Side-chain substitutions in a minibinder against a DUF86 protein

A tyrosine one residue from the end of the chain marked the site on the target, a DUF86 domain-containing protein from Candidatus Uhrbacteria, or possibly one domain of it. It lay in a short tail beyond the last helix, beside a helical surface that mixed leucines and isoleucine with acidic side chains. All structures and binding outcomes described here were computational estimates, and none was measured.

Target sequence: MASKSDDLYIEHILEASDQIIHYVDGLDWQDFIQDRKTHDACIRQIEIIGEAAKRLSNNCTNAVDLPWKEITGTRDFLIHNYAEVDLRSLWTTIQEDIPVLKERLNNFLIGKTYL

Starting binder, 85 residues: GLSKEEQKEVIKKLNDFMRKVLKVIDILRIIVKIIFSKLGAEGNKELEKMEKEALRQINRLKTAAHKIYRKIRRILLSIFEKMNQ

The predicted pose of the binder on its target:
């Protein structure tokens, strides 16, 4: 049973996820590693995802099968020495984890009973 | 106004429609894969590139459908909130 606040946080996560996919659309790995502006933009969106995820209720996080602890900590995992970004891990997160996150949350909203 | 039961029914109908839209998009993806298979795309770099682009556009369509759904859903929920004050 998700709350009204949960709906808003899920929407924030989905918008940030869509933005990440938009930023990397059409890029391959070689394009990506050279595009510092895109790295920074994606990390900002990952931070937003983590913050919104922290605000989800236990009812919501229990209802959606996602690695919530990892999601909330992704930004810290990707940045070393407060300025150095692990680009391979960032790319993997974008290519593999973000699409799963989007799919699970979009499906949750569509299947959710209105309260 | 709409009763809370009628409000639930409106959201259910929106969700049912969205599931149909997603099924149509999935069918489109399958059709694209079949067409490129019949064109002999396996091992043909130009056809494989064209297939990847077609599938990319279908994924963009799916994303757009979800975005529109979330906006409509948010509008409806906001209207229902005002009704229930």
């Amino acid at each position: 049973m998700a709350s009204k606040s949960d709906d808003l946080y899920i929407e924030h996560i989905l918008e940030a996820s869509d933005q990440i996919i938009h930023y990397v659309d059409g890029l391959d790995w070689q394009d990506f590693i050279q595009d510092r502006k895109t790295h920074d933009a994606c990390i900002r969106q990952i931070e937003i995802i983590g913050e919104a995820a922290k605000r989800l209720s236990n009812n919501c996080t229990n209802a959606v099968d996602l690695p919530w602890k990892e999601i909330t900590g992704t930004r810290d995992f990707l940045i070393h020495n407060y300025a150095e970004v692990d680009l391979r891990s960032l790319w993997t997160t974008i290519q593999e984890d973000i699409p799963v996150l989007k799919e699970r949350l979009n499906n949750f909203l569509i299947g959710k009973t209105y309260l | 106004g709409l009763s809370k039961e009628e409000q639930k029914e409106v959201i259910k109908k929106l969700n049912d429609f969205m599931r149909k839209v997603l099924k149509v998009i999935d069918i489109l993806r399958i059709i694209v894969k079949i067409i490129f298979s019949k064109l002999g795309a396996e091992g043909n770099k130009e056809l494989e590139k064209m297939e990847k682009e077609a599938l990319r556009q279908i994924n963009r369509l799916k994303t757009a459908a979800h975005k529109i759904y979330r906006k409509i859903r948010r509008i409806l929920l906001s209207i229902f909130e005002k009704m229930n004050q």

The binder presented two helices. The first met the target's Ile110 and Tyr114, while the second ran along the helical surface and paired arginines with the target's Asp7, Glu11, Asp18 and Asp25. In each round, substitutions were made in the best binder so far, called the baseline, and the result was compared with it.

1. Gln7 to Met and Ile11 to Val, both in the first helix, were together predicted to be harmless. Neither original residue had a steady contact with the target, whereas both replacements rested against its Tyr114. Nonpolar side chains suit an aromatic ring, but these added contacts brought no evident gain, and the starting design remained the baseline.

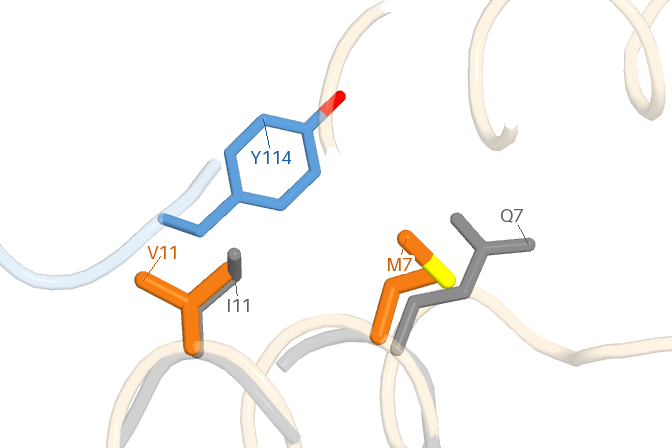
Gln7 to Met and Ile11 to Val beside the target's Tyr114, with old side chains in gray, new ones in orange and target residues in blue. Each close-up shows one of several predicted models, with close polar atoms joined by dashes; the discussion ignores those that don't recur across predictions.

2. With Tyr69 to Arg, Phe80 to His and Asn84 to Gln in the second helix, the modelled interface deteriorated severely. The binder could no longer be placed reliably, and the variant was discarded. Of the three original residues, only Tyr69 had steadily engaged the target, lying against Leu109 and Ile110 and hydrogen bonding to the Leu109 backbone. A charge on that nonpolar patch was a plausible cause, although the substitutions were not separated.

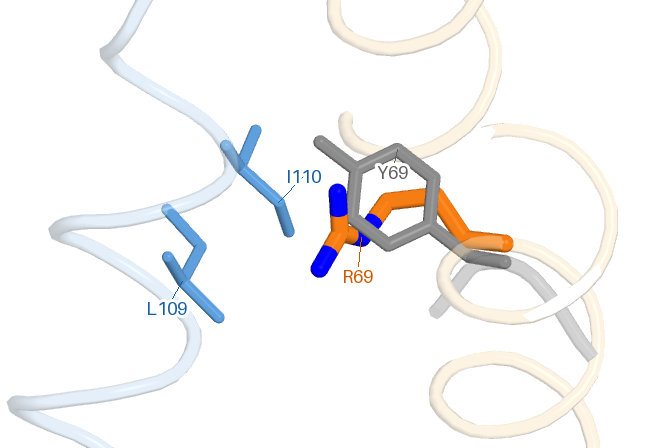
Tyr69 to Arg, shown with the target's Leu109 and Ile110.

3. Arg73 to Gly, in the second helix, was predicted to be very harmful and was rejected. The arginine had formed salt bridges with the target's Asp7 and Glu11, despite the nearby positive charge of its Lys112. Without it, no dependable arrangement of the complex emerged. Glycine removed the charge and is also a poor helix former, so both effects may have contributed.

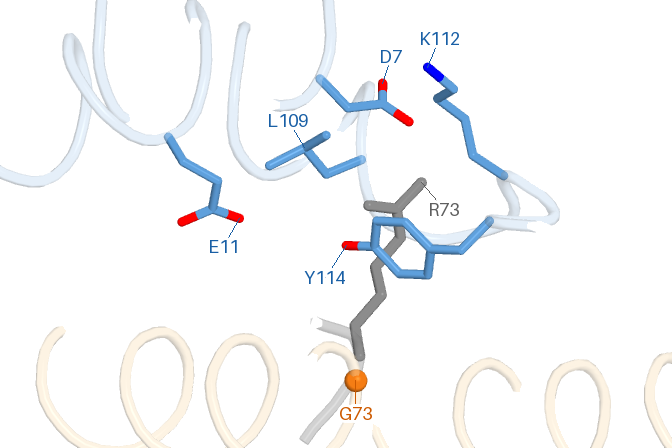
Arg73 to Gly, with the target's Asp7, Glu11, Leu109, Lys112 and Tyr114.

4. His66 to Phe left the modelled interaction about as strong as before. Both rings leaned on the target's Asn106 from the second helix, which suggested that the polar nitrogens of histidine were dispensable there. The baseline kept its histidine.

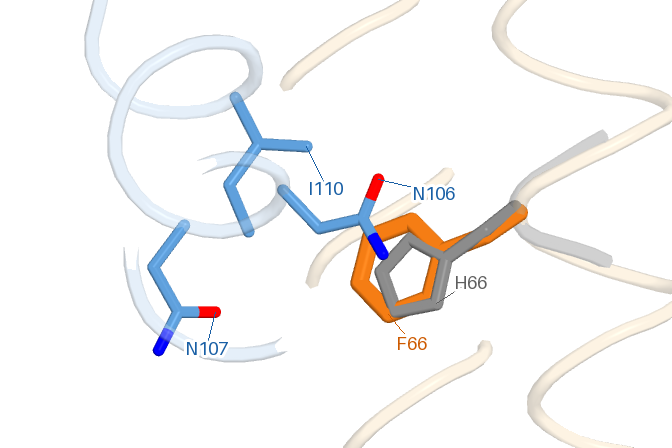
His66 to Phe near the target's Asn106, Asn107 and Ile110.

5. Arg19 to Lys, in the first helix, performed on a par with the baseline in silico and was not adopted. Lysine preserved the contact with the target's Ile110 but lacked the arginine's hydrogen bond to that residue's backbone. The bond apparently contributed little in this setting.

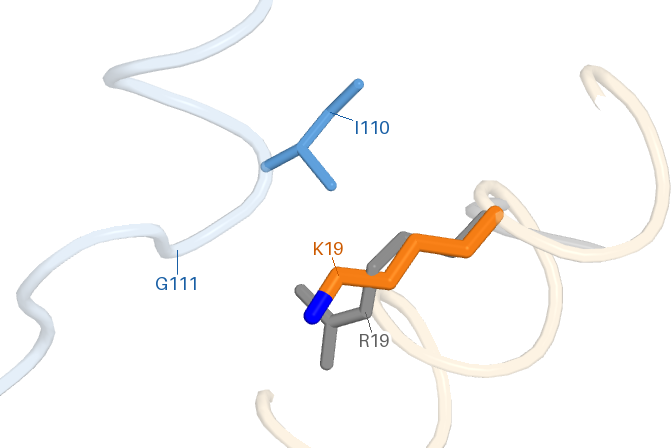
Arg19 to Lys beside the target's Ile110 and Gly111.

6. The pairing of Arg56 to Lys with Arg70 to His was far inferior by the score and was dropped. It gave no trustworthy model of the complex. In the second helix, Arg56 had formed a salt bridge with the target's Asp25, while Arg70 had lain across Leu14 and Leu109, paired with Asp18 and hydrogen bonded to Asn106. Lysine retains a charge, whereas histidine is shorter and mostly neutral, so position 70 was the likelier source of the loss.

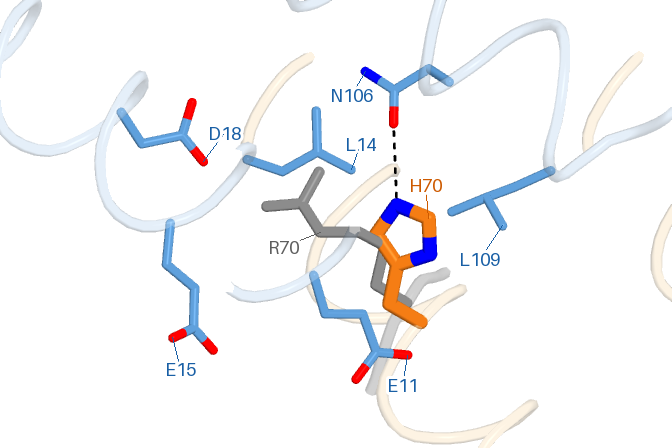
Arg70 to His among the target's Glu11, Leu14, Glu15, Asp18, Asn106 and Leu109.

7. When Arg70 to Asn was combined with Asn84 to Val, the modelled interaction became weaker, and the baseline stood. Position 84 had no steady contact in either form. Asn70 only grazed the target's Glu11, Leu14, Asn106 and Leu109, and the salt bridge to Asp18 was gone. The binder's Arg74 and Glu81 also lost their packing against the target's Leu8 and Lys4, respectively. As in round 6, a shorter, uncharged residue seemed unable to replace an arginine that served both nonpolar and acidic neighbours.

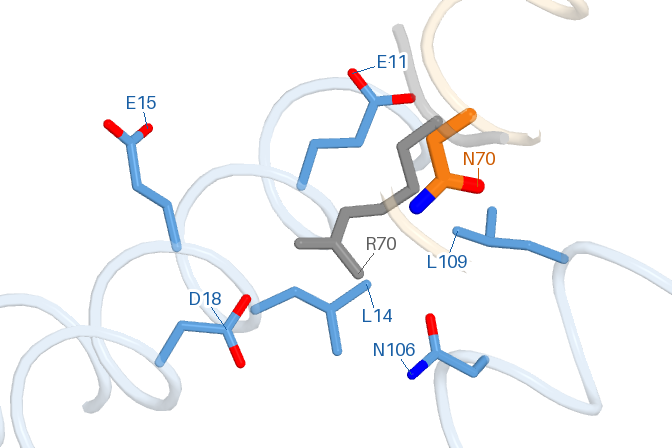
Arg70 to Asn, with the target's Glu11, Leu14, Glu15, Asp18, Asn106 and Leu109.

8. A variant carrying Lys8 to Trp and Arg74 to Asn underperformed in silico and was set aside. In the first helix, tryptophan widened the lysine's contact with the target's Tyr114 to include Thr113 and Leu115. In the second, asparagine gave up the arginine's contact with the target's Leu8 and its salt bridge to Glu11, which it now merely brushed. Glu11 also exchanged the binder's Arg73 for Arg70 as a partner. Disruption of this charged network may have outweighed any benefit from the larger ring.

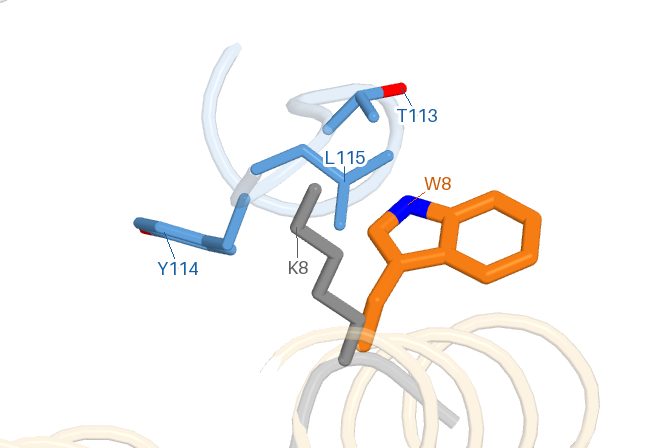
Lys8 to Trp against the target's Thr113, Tyr114 and Leu115.

9. Tyr69 to Phe, Leu77 to Tyr and Phe80 to His were jointly predicted to be highly damaging. The binder's placement became uncertain, and none was kept. Phenylalanine lacks the hydroxyl with which Tyr69 could bond to the backbone of the target's Leu109, and tyrosine added bulk where Leu77 had met the target's Tyr114. However, this round and round 2 both included Phe80 to His, so the importance of Tyr69 remained an inference.

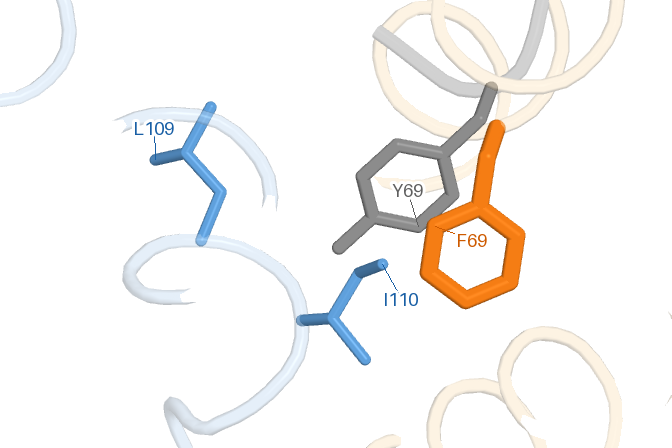
Tyr69 to Phe beside the target's Leu109 and Ile110.

10. His66 to Gln with Lys67 to Ile made no appreciable difference by the score. Gln66 maintained the contact with the target's Asn106 and added a hydrogen bond to it, while Ile67 lay against the target's Asp18 as the lysine had. An exposed hydrogen bond competes with water, which may explain the lack of benefit. The baseline was unchanged.

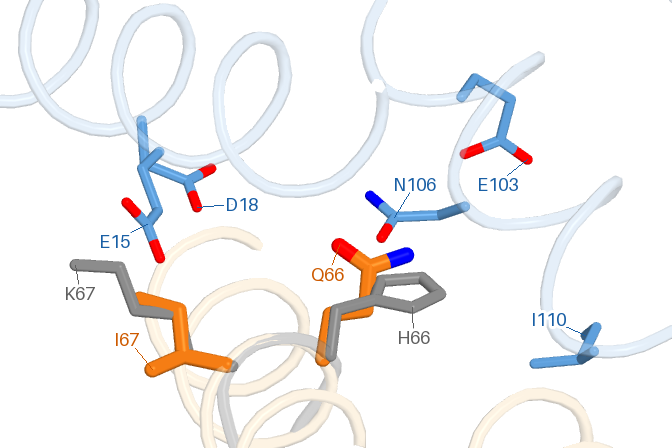
His66 to Gln and Lys67 to Ile, with the target's Glu15, Asp18, Glu103, Asn106 and Ile110.

11. After Leu77 to Gln, the modelled interface neither improved nor deteriorated, and the leucine was retained. This second-helix position traded the target's Tyr114 for Lys4 and Leu115. The binder's Ile11 gained contacts with the target's Thr113 and Leu115, and Arg73 also reached Leu115, while Arg74 and Glu81 ceased to rest against the target's Leu8 and Lys4. The tail appeared able to settle in more than one way at similar cost.

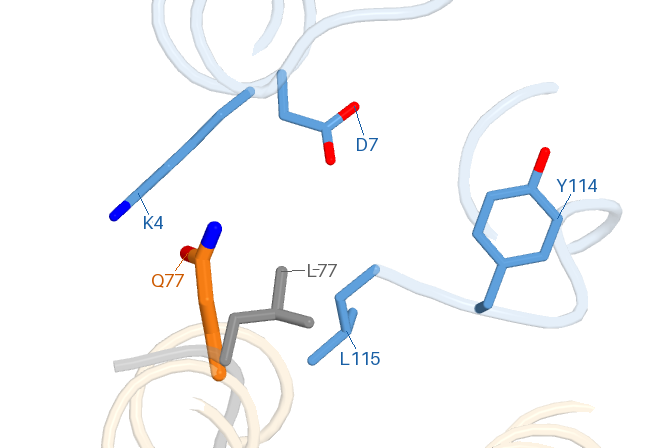
Leu77 to Gln near the target's Lys4, Asp7, Tyr114 and Leu115.

12. His66 to Thr together with Lys67 to Ala outperformed the baseline in silico, and both were carried forward. Thr66 still lay against the target's Asn106, Ala67 scarcely reached its Asp18, and the binder's Glu81 lost its packing against the target's Lys4. These contacts did not explain the gain. Smaller side chains may have let the second helix sit more comfortably, and alanine favors helices, but neither substitution could be credited alone.

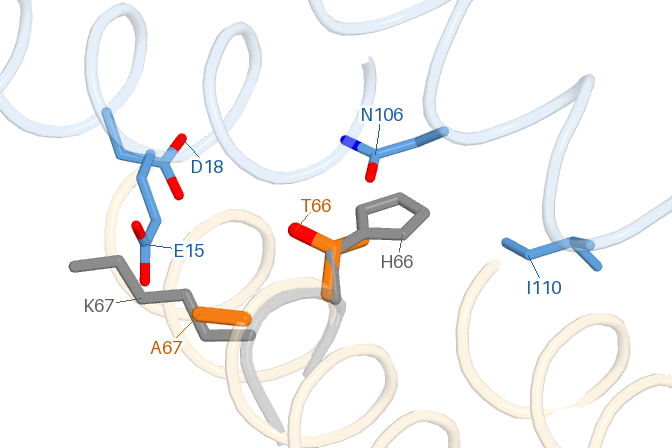
His66 to Thr and Lys67 to Ala, with the target's Glu15, Asp18, Asn106 and Ile110.

13. With Asn15 to Tyr, Arg56 to Phe and Thr66 to Asn, the modelled interface deteriorated sharply, leaving no credible docked arrangement, and all three were rejected. In the new baseline, Asn15 had rested on the target's Ile110 and hydrogen bonded to the backbones of Ile110 and Lys112. Arg56 had paired with the target's Asp25 and touched Gly26, while Thr66 had met Asn106. A bulky ring in place of the amide and the loss of a salt bridge were both possible causes.

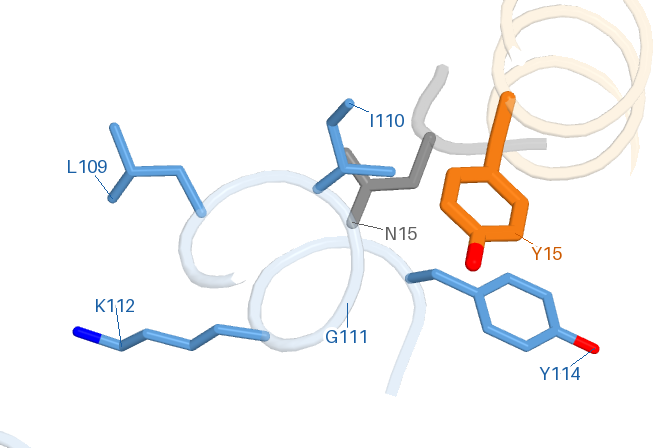
Asn15 to Tyr, with the target's Leu109, Ile110, Gly111, Lys112 and Tyr114.

14. The combination of Lys12 to Asn, Arg19 to Gln and Ile79 to Glu was predicted to be helpful and became the baseline. Lys12 had lacked a steady contact, but Asn12 nestled against the target's Thr113 and Tyr114 and hydrogen bonded to the Tyr114 backbone. Gln19 preserved the arginine's packing and backbone bond at the target's Ile110, and position 79 stayed clear of the interface. Elsewhere, the binder's Lys8 gained a bond to the backbone of the target's Leu115, Leu22 met Ile110, and Tyr69 gained packing against Leu109. The binder's Lys62 lost a salt bridge to the target's Glu103, and Leu77 parted from Tyr114. A firmer hold on the tail's backbone was a reasonable explanation, though no substitution was isolated.

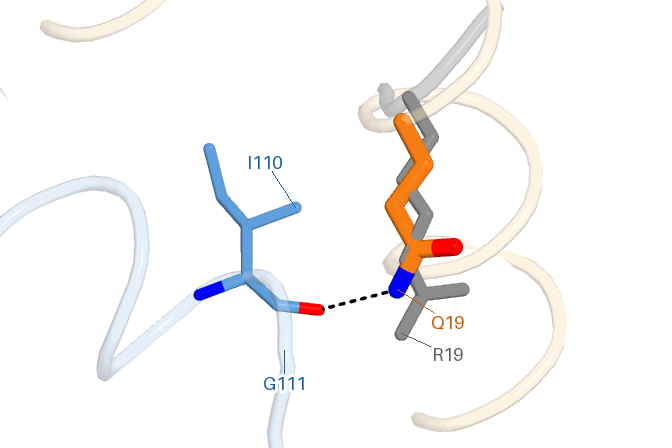
Arg19 to Gln next to the target's Ile110 and Gly111.

15. Glu81 to Asp, late in the second helix, was predicted to be neutral and was not retained. Either acid formed a salt bridge with the target's Lys4, whose flexible side chain presumably accommodated the shorter partner.

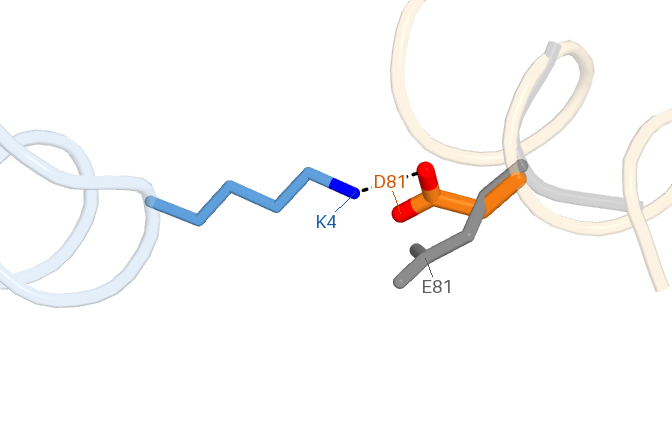
Glu81 to Asp opposite the target's Lys4.

16. Ile11 to Met strengthened the modelled interaction and was taken into the baseline. Both residues lay against the target's Tyr114, and the binder's Asn12 lost its contact with the target's Thr113, so the contacts alone did not account for the result. Methionine is unbranched and flexible, and its sulfur interacts well with aromatic rings. It may therefore have fitted the tyrosine better than isoleucine, or than the valine tried in another setting in round 1.

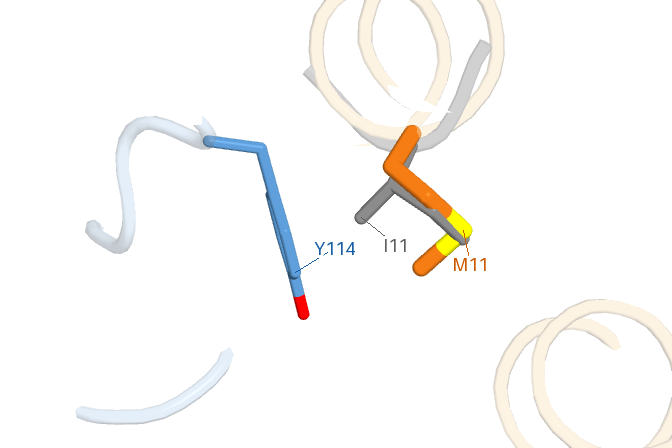
Ile11 to Met against the target's Tyr114.

17. Asn15 to Tyr, this time alone, was greatly inferior by the score and was rejected. The asparagine had lain against the target's Ile110 and hydrogen bonded to the Lys112 backbone, whereas the tyrosine variant could not be positioned with any certainty. The ring was probably too large for the place where the target's helix gives way to its tail. This substitution might likewise have sufficed to cause the loss in round 13.

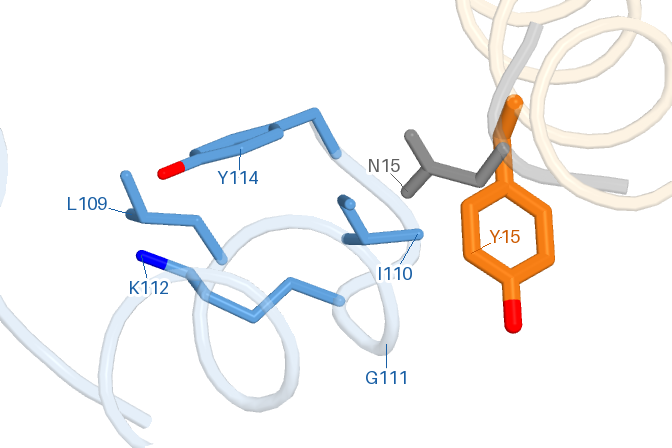
Asn15 to Tyr among the target's Leu109, Ile110, Gly111, Lys112 and Tyr114.

The best design overall came from round 16 and carried Met11, Asn12, Gln19, Thr66, Ala67 and Glu79. It was far superior to the starting binder by the score, and its interface was predicted with confidence.

Final sequence: GLSKEEQKEVMNKLNDFMQKVLKVIDILRIIVKIIFSKLGAEGNKELEKMEKEALRQINRLKTAATAIYRKIRRILLSEFEKMNQ

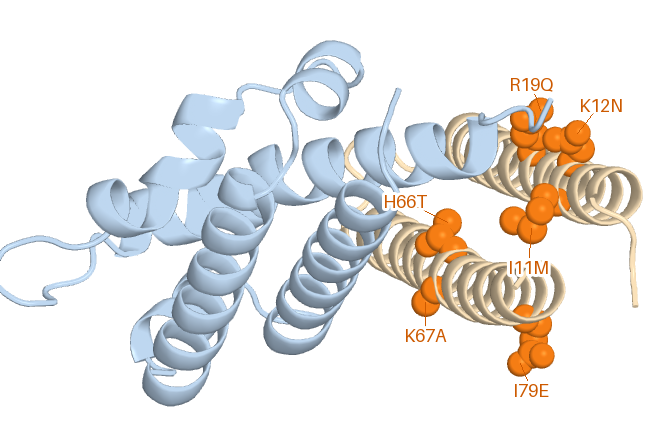
The final complex, with the target in pale blue, the binder in pale orange and side chains that differ from the start as orange spheres.

Along the target's acidic surface, the predictions favored long, positively charged side chains: the binder's Arg73 facing Asp7 and Glu11, Arg70 reaching over Leu14 and Leu109 to Asp18, and Arg74 spanning Leu8 and Glu11. Every variant that shortened one of these fared worse, although only position 73 was tested alone. The binder's Arg56 and Arg60 paired with the target's Asp25, but their individual worth was not established.

At the target's last helix and tail, the predictions favored nonpolar packing combined with hydrogen bonds to the backbone. The binder's Met18, Leu22 and Tyr69 covered the target's Ile110, and methionine at binder position 11 suited Tyr114. The binder's Asn12, Asn15 and Gln19 offered compact amides to the target's backbone, joined there by Lys8 and Tyr69. Small residues at binder positions 66 and 67 were favored as a pair, while positions 19, 77 and 81 tolerated the alternatives tried singly. The clearest things to avoid were a bulky ring at position 15 and glycine at position 73, followed, with less certainty, by shortening Arg70 or Arg74 and by replacing Tyr69 or Phe80.